Target, preprotein translocase subunit SecA from Bacillaceae: MFAVHFFEKKNLLLSQLLNRVPTEGEDLKIKGRKAKVTSVTNVDEKIVHVQVVVETVTKSKFVVDNAKKKKK

Starting antibody Fv, numbered sequentially along each chain: VH: EVQLVESGGGLVQPGGSLRLSCAASGYDIEVFAMNWVRQAPGKGLEWMGWINTYTGNTIYADSVKGRFTFSLDTSKSTAYLQMNSLRAEDTAVYYCARNDIYLNLAYWGQGTLVTVSS VL: DIQMTQSPSSLSASVGDRVTITCKASQNVSSYLAWYQQKPGKAPKALIYSASRLQSGVPYRFSGSGSGTDFTLTISSLQPEDFATYYCQQYYNVPLTFGQGTKVEIK

This is the structural model for those sequences.
Amino acid sequence: MFAVHFFEKKNLLLSQLLNRVPTEGEDLKIKGRKAKVTSVTNVDEKIVHVQVVVETVTKSKFVVDNAKKKKK
Amino acid sequence: EVQLVESGGGLVQPGGSLRLSCAASGYDIEVFAMNWVRQAPGKGLEWMGWINTYTGNTIYADSVKGRFTFSLDTSKSTAYLQMNSLRAEDTAVYYCARNDIYLNLAYWGQGTLVTVSS
Amino acid sequence: DIQMTQSPSSLSASVGDRVTITCKASQNVSSYLAWYQQKPGKAPKALIYSASRLQSGVPYRFSGSGSGTDFTLTISSLQPEDFATYYCQQYYNVPLTFGQGTKVEIK
């Protein structure tokens, strides 16, 4: 069990206890966003820092079409 | 400012159920694990378990395993403690407490009292 | 499970005294040890983390030391507001476990 701290540059995204440590180059999802591990640093026997690059994903927000109301 | 506020405590009969809430503000609840800690009147502190607020994974202390369930509603920034099959020895003040980056319990709520009595 | 044993269970001291509380772990917990202060009717307050690091906002008269299995909380000059119960807690392994507490009473 490791304390894994996920950083985007200096910004802490996530600090959780995990059963495994991600590896460099691994693709992840963090808070629904795609991320890639760029480095892994063991701070001590239980604490690991993981640098990621988070894809800026703007999911298309589907707005209810007002045309459906008019057809009724 | 990080704040944790417990609610939902009260009087309940043995065998009954109660759900406690822990409302978190001042941070993104998914970032740090949430712990539940209880203290019987005049007694010490007992860790009950935690929920990984990112994955939803839980760990329970043996004393509550099978009877208590942790859950999460991230849209409300709230963690929940469902207590079932309550016993007199479950009478306690119930706290939620959040880990810090160094894994200690740096932030605590004010607690909510649960009394299990006929 | 890792058992945490505090000594003494209670003590009385005068304002200005140096107070020392010890905590022993049944297994090596490295430096994953915290100290908490609790006043009657209040939530615990974090004092020390990582065995010796002072939590933000905590007066510097509080200090912690130790590693492995033997740990100490020291109050260098006891103040009236330090009347409380003190708990050590290991966070090296689950289940997280607390010491039984040390009640500090002001003479």

All structures and outcomes here were computed rather than measured, with binding changes reflecting how a model judged each variant's predicted interface.

## Round 1: VH V31E

In CDR-H1, VH V31 lay against target L12, L13 and L14, and its backbone hydrogen-bonded to S15 and Q16. With glutamate there, predicted binding was reduced. The variant could not be placed reliably, but a charged side chain was probably a poor neighbor for three leucines.

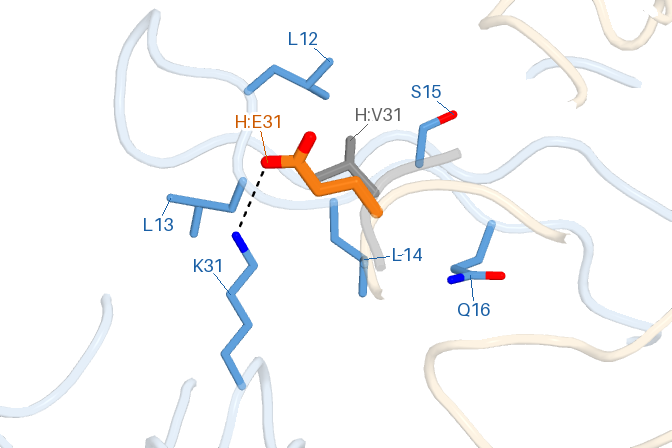
VH V31E is shown with target L12–Q16 and K31, with the old side chain gray, the new one orange and target residues blue. Only one of the repeated predictions is pictured each time, with dashes for its possible hydrogen bonds; a bond that most other predictions lack is treated as absent in the text.

## Round 2: VH I59L

VH I59, in CDR-H2, only grazed target M1. Exchanging it for leucine left predicted binding essentially unchanged. The variant's pose was uncertain, though the old residue's marginal contact suggested little was at stake.

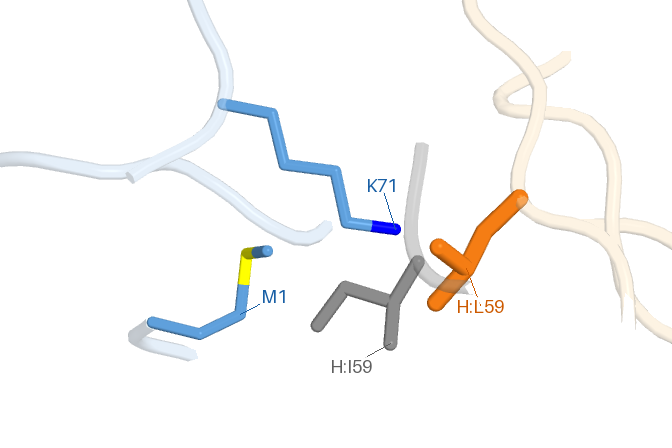
VH I59L is shown with target M1 and K71.

## Round 3: VH N52D

VH N52, in CDR-H2, rested on target Q16 and hydrogen-bonded to the L17 backbone. The aspartate variant performed on a par with the baseline in silico and was not kept. D52 merely brushed Q16, and VH E30, V31 and A33 lost their backbone hydrogen bonds to that residue. The contacts did not explain why these losses cost so little.

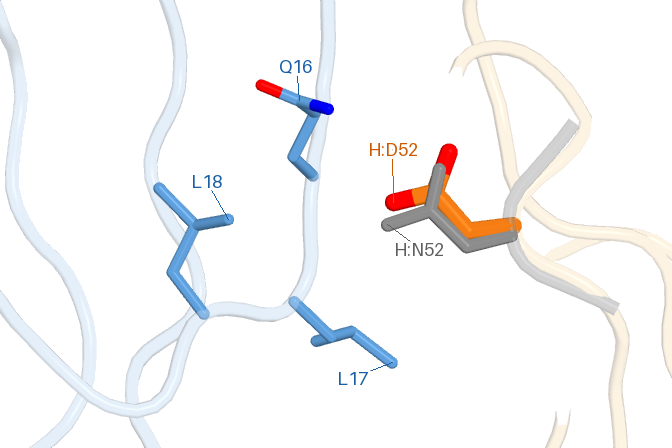
VH N52D is shown with target Q16, L17 and L18.

## Round 4: VH Y54H

VH Y54, in CDR-H2, packed against target L14, Q16 and I30 and hydrogen-bonded to the backbone of K29 and I30. The histidine variant was predicted to bind much more tightly and became the baseline. H54 sat against target L14 and K31 and hydrogen-bonded to the K31 backbone, while VH W50 picked up target M1. A compact polar ring apparently fitted better between the target's strand and loop.

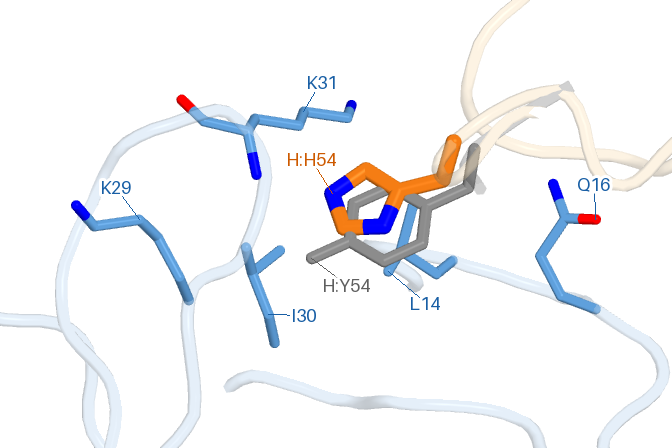
VH Y54H is shown with target L14, Q16 and K29–K31.

## Round 5: VH V31T

VH V31 still contacted target L12–L14, with backbone hydrogen bonds to S15 and Q16. Threonine improved predicted binding and was carried forward. T31 kept L12, L14 and the S15 backbone pairing and added a hydrogen bond to target K31, while VH H54 settled against Q16. Unlike glutamate, threonine retains valine's branched shape, which probably preserved packing while supplying a hydroxyl for the lysine.

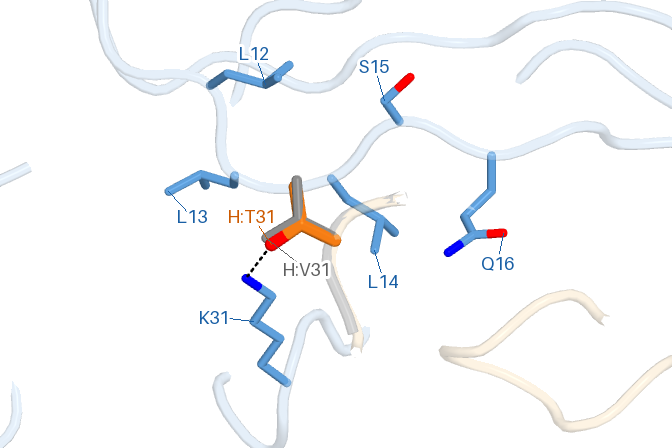
VH V31T is shown with target L12–Q16 and K31.

## Round 6: VH E30T

VH E30, in CDR-H1, hydrogen-bonded to target Q16 through its own backbone. Predicted binding stayed about level with threonine, and the baseline stood. T30 made the same bond, and VH T53 added a backbone bond to Q16. Since the contact used main-chain atoms, the side chain probably mattered little.

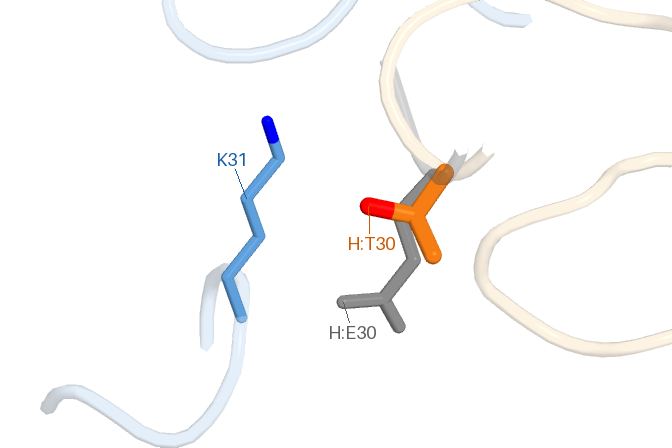
VH E30T is shown with target K31.

## Round 7: VH H54F

VH H54 touched target L14, Q16 and K31 and hydrogen-bonded to the K31 backbone. Phenylalanine was predicted to destabilize the complex severely. F54 touched the same residues but lacked the hydrogen bond, and VL Y32 lost packing with target D44. Together with round 4, this suggested that the site favored a ring that was both small and polar.

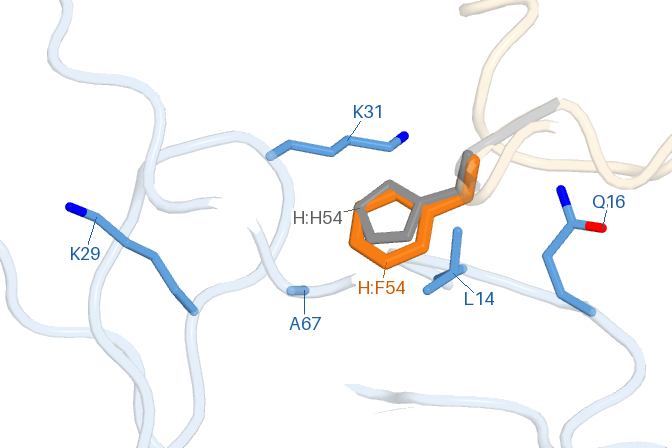
VH H54F is shown with target L14, Q16, K29, K31 and A67, with the old binder laid onto the new pose.

## Round 8: VH T53S

VH T53, in CDR-H2, hydrogen-bonded to target Q16. The serine variant underperformed the baseline in silico. S53 kept that bond, but VH L103 lost contact with target I47. Threonine's methyl group may have helped hold the loop in shape, although the contacts gave no direct explanation.

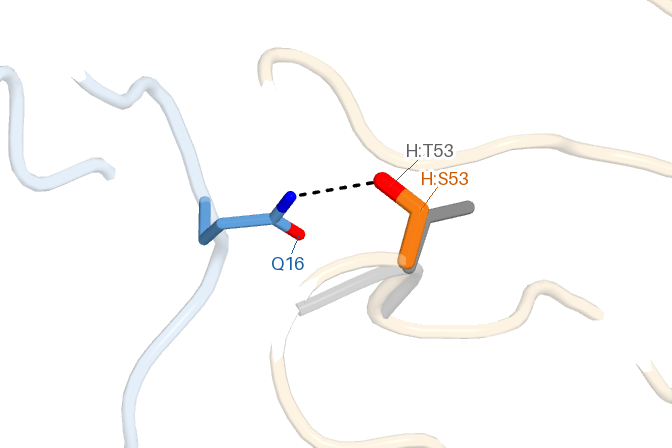
VH T53S is shown with target Q16.

## Round 9: VH T53Y

Next, VH T53, still bonded to target Q16, was replaced by tyrosine. Predicted binding was sharply reduced. Y53 found no lasting contact and VH E30 lost its bond to Q16, although VH N57 gained one to the target L17 backbone. The bulky ring probably could not position its hydroxyl as threonine had.

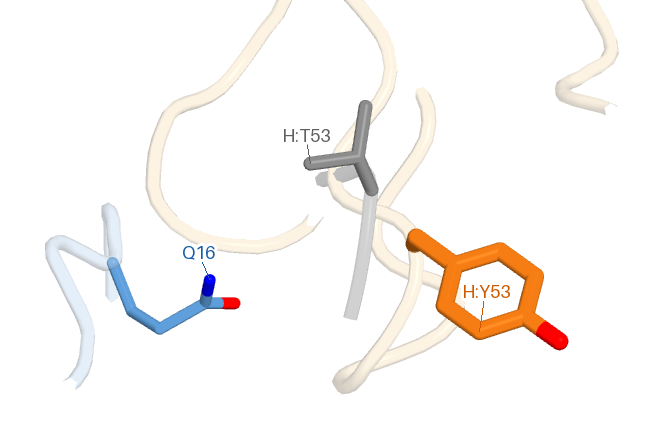
VH T53Y is shown with target Q16.

## Round 10: VH D28G

VH D28, in CDR-H1, formed a salt bridge with target K31. With glycine in its place, the antibody was predicted to bind more weakly. G28 made no stable contact, and a regained backbone bond from VH A33 to target Q16 did not compensate. Losing the charge pair was the likely cause, perhaps compounded by glycine's flexibility.

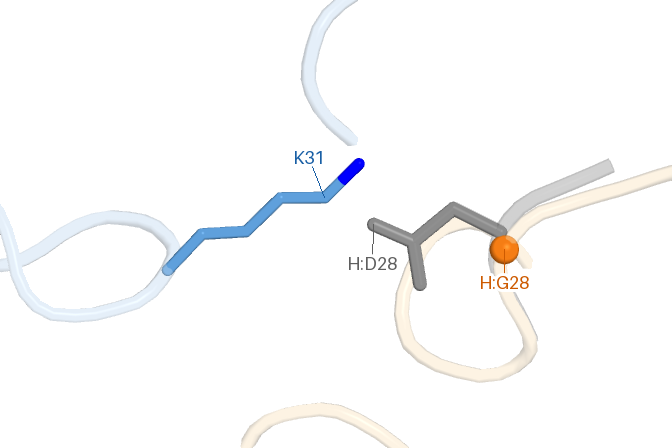
VH D28G is shown with target K31.

## Round 11: VL Y92D

In CDR-L3, VL Y92 packed against target E45 and K46, hydrogen-bonding to E45 and, through its backbone, to K46. Aspartate made no appreciable difference to predicted binding and was not retained. D92 kept its K46 contacts and added a salt bridge there, but lost E45, while VL N93 lost its bond to K46. Gains and losses plausibly canceled.

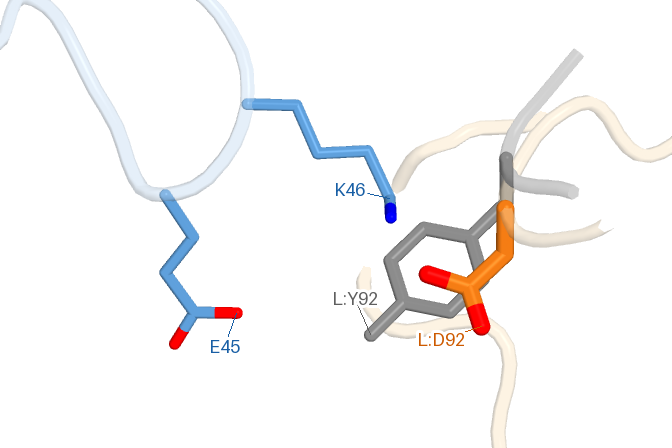
VL Y92D is shown with target E45 and K46.

## Round 12: VL Y92R

VL Y92, lying against target E45 and K46, was then changed to arginine. This variant roughly matched the baseline in silico and was set aside. R92 formed a salt bridge with E45 and kept the backbone bond to K46, while VL N93 again lost its K46 bond. Either charge found a partner on this loop, so the shared backbone contact may have mattered more than the side chain.

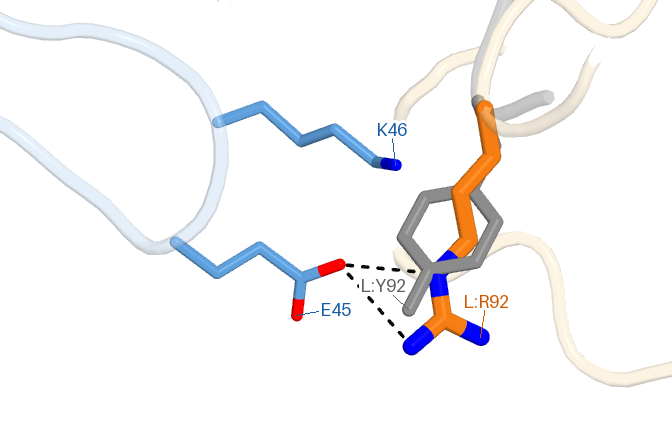
VL Y92R is shown with target E45 and K46.

## Round 13: VH N52R

In the current baseline, VH N52 rested on target Q16. The arginine variant was predicted to bind far more weakly. R52 reached the target L17 backbone, but VH E30, T53 and H54 all lost contacts with Q16. Because the smaller aspartate had also shed Q16 contacts without penalty, arginine's bulk or positive charge was the likelier problem.

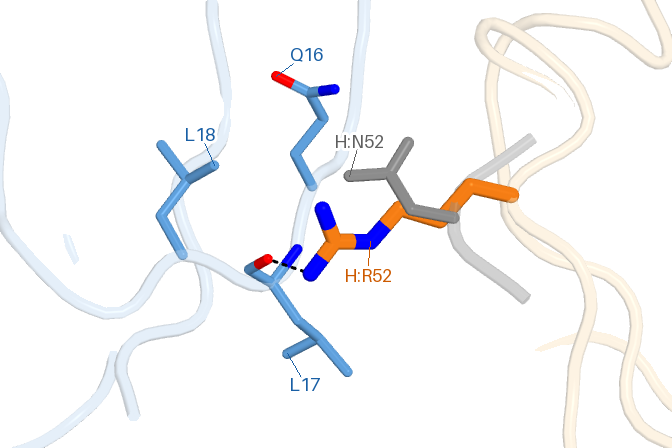
VH N52R is shown with target Q16, L17 and L18.

## Round 14: VH A33R

VH A33, in CDR-H1, made only glancing contact with target S15 and Q16. Arginine was predicted to stabilize the complex and joined the baseline. R33 packed against target L17, and VH N52 switched from packing on Q16 to hydrogen-bonding with it, while VH E30 and T53 lost their Q16 bonds. Arginine's long aliphatic stem probably reached leucine surface that alanine could not.

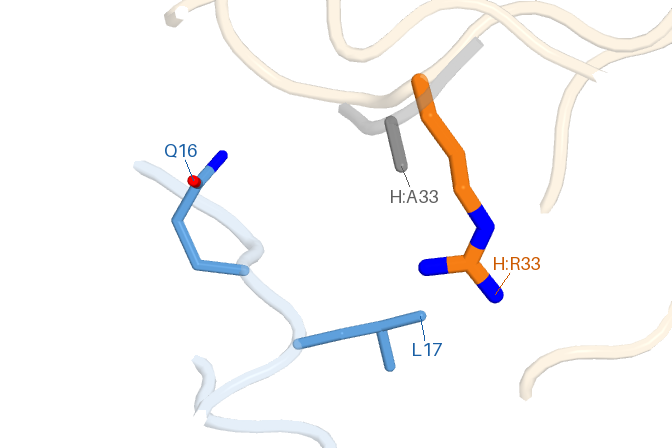
VH A33R is shown with target Q16 and L17.

## Round 15: VH I101F

VH I101, in CDR-H3, packed against target H5 and hydrogen-bonded to it through its own backbone. The phenylalanine variant underperformed in silico by a wide margin. F101 kept the bond but lost the packing, and VL Y92 lost its backbone bond to target K46. The rigid ring probably fitted poorly where a branched aliphatic chain had sat.

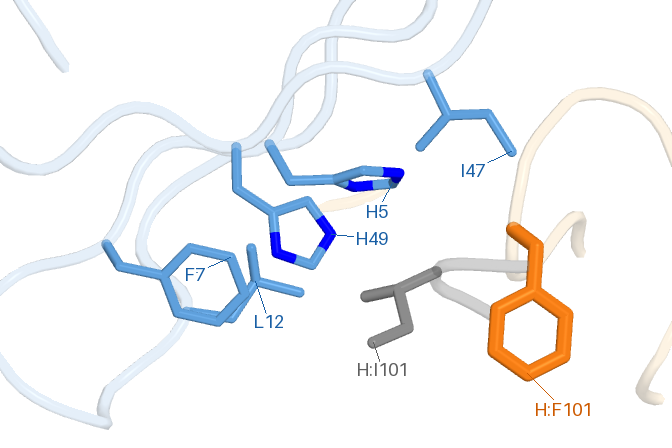
VH I101F is shown with target H5, F7, L12, I47 and H49.

## Round 16: VL N93S

By now VL N93, in CDR-L3, scarcely reached target K46. Predicted binding was about the same with serine, so asparagine stayed. S93 had no persistent contact, consistent with a position at the rim of the interface.

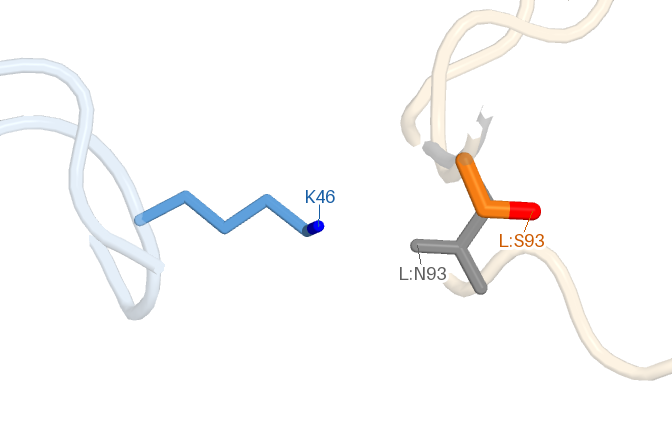
VL N93S is shown with target K46.

## The final design

The best design carried VH V31T+A33R+Y54H. It had a confidently modelled interface and was predicted to bind much more tightly than the starting antibody.

Final sequences: VH: EVQLVESGGGLVQPGGSLRLSCAASGYDIETFRMNWVRQAPGKGLEWMGWINTHTGNTIYADSVKGRFTFSLDTSKSTAYLQMNSLRAEDTAVYYCARNDIYLNLAYWGQGTLVTVSS VL: DIQMTQSPSSLSASVGDRVTITCKASQNVSSYLAWYQQKPGKAPKALIYSASRLQSGVPYRFSGSGSGTDFTLTISSLQPEDFATYYCQQYYNVPLTFGQGTKVEIK

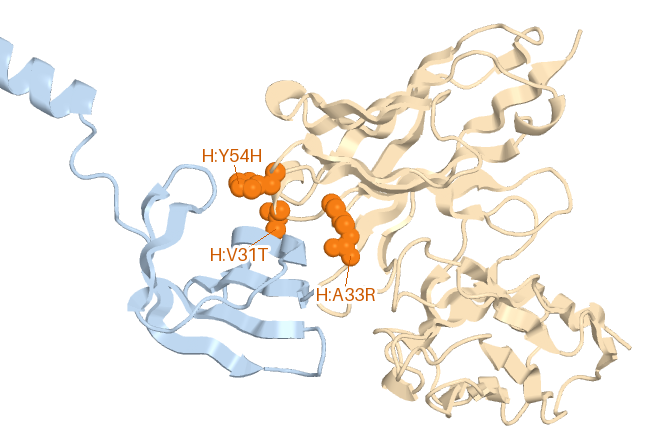
The whole final complex is shown with the target pale blue, the binder pale orange and side chains differing from the start as orange spheres.

The predictions favored a VH surface fitted to the target's L12–L17 strand and the nearby K31. That lysine was best met by an acidic residue at VH 28, a small branched hydroxyl side chain at VH 31 and a compact polar ring at VH 54, although the ring's hydrogen bond did not persist in the final model. Target L17 suited a long side chain at VH 33 alongside VH W50, while VH F32 covered L12 and S15. Near target Q16, a small polar residue at VH 52 and threonine at VH 53 were preferred, and target H5 favored isoleucine at VH 101.

VH L103 covered target A3 and I47, and VL S30, Y32 and Y92 held the D44–K46 loop. Of these, only VL 92 was varied, and it tolerated either charge, while VH 30, VH 59 and VL 93 were indifferent to the mutations tried. The predictions argued against glycine at VH 28, glutamate at VH 31, arginine at VH 52, serine or tyrosine at VH 53, larger rings at VH 54 and phenylalanine at VH 101.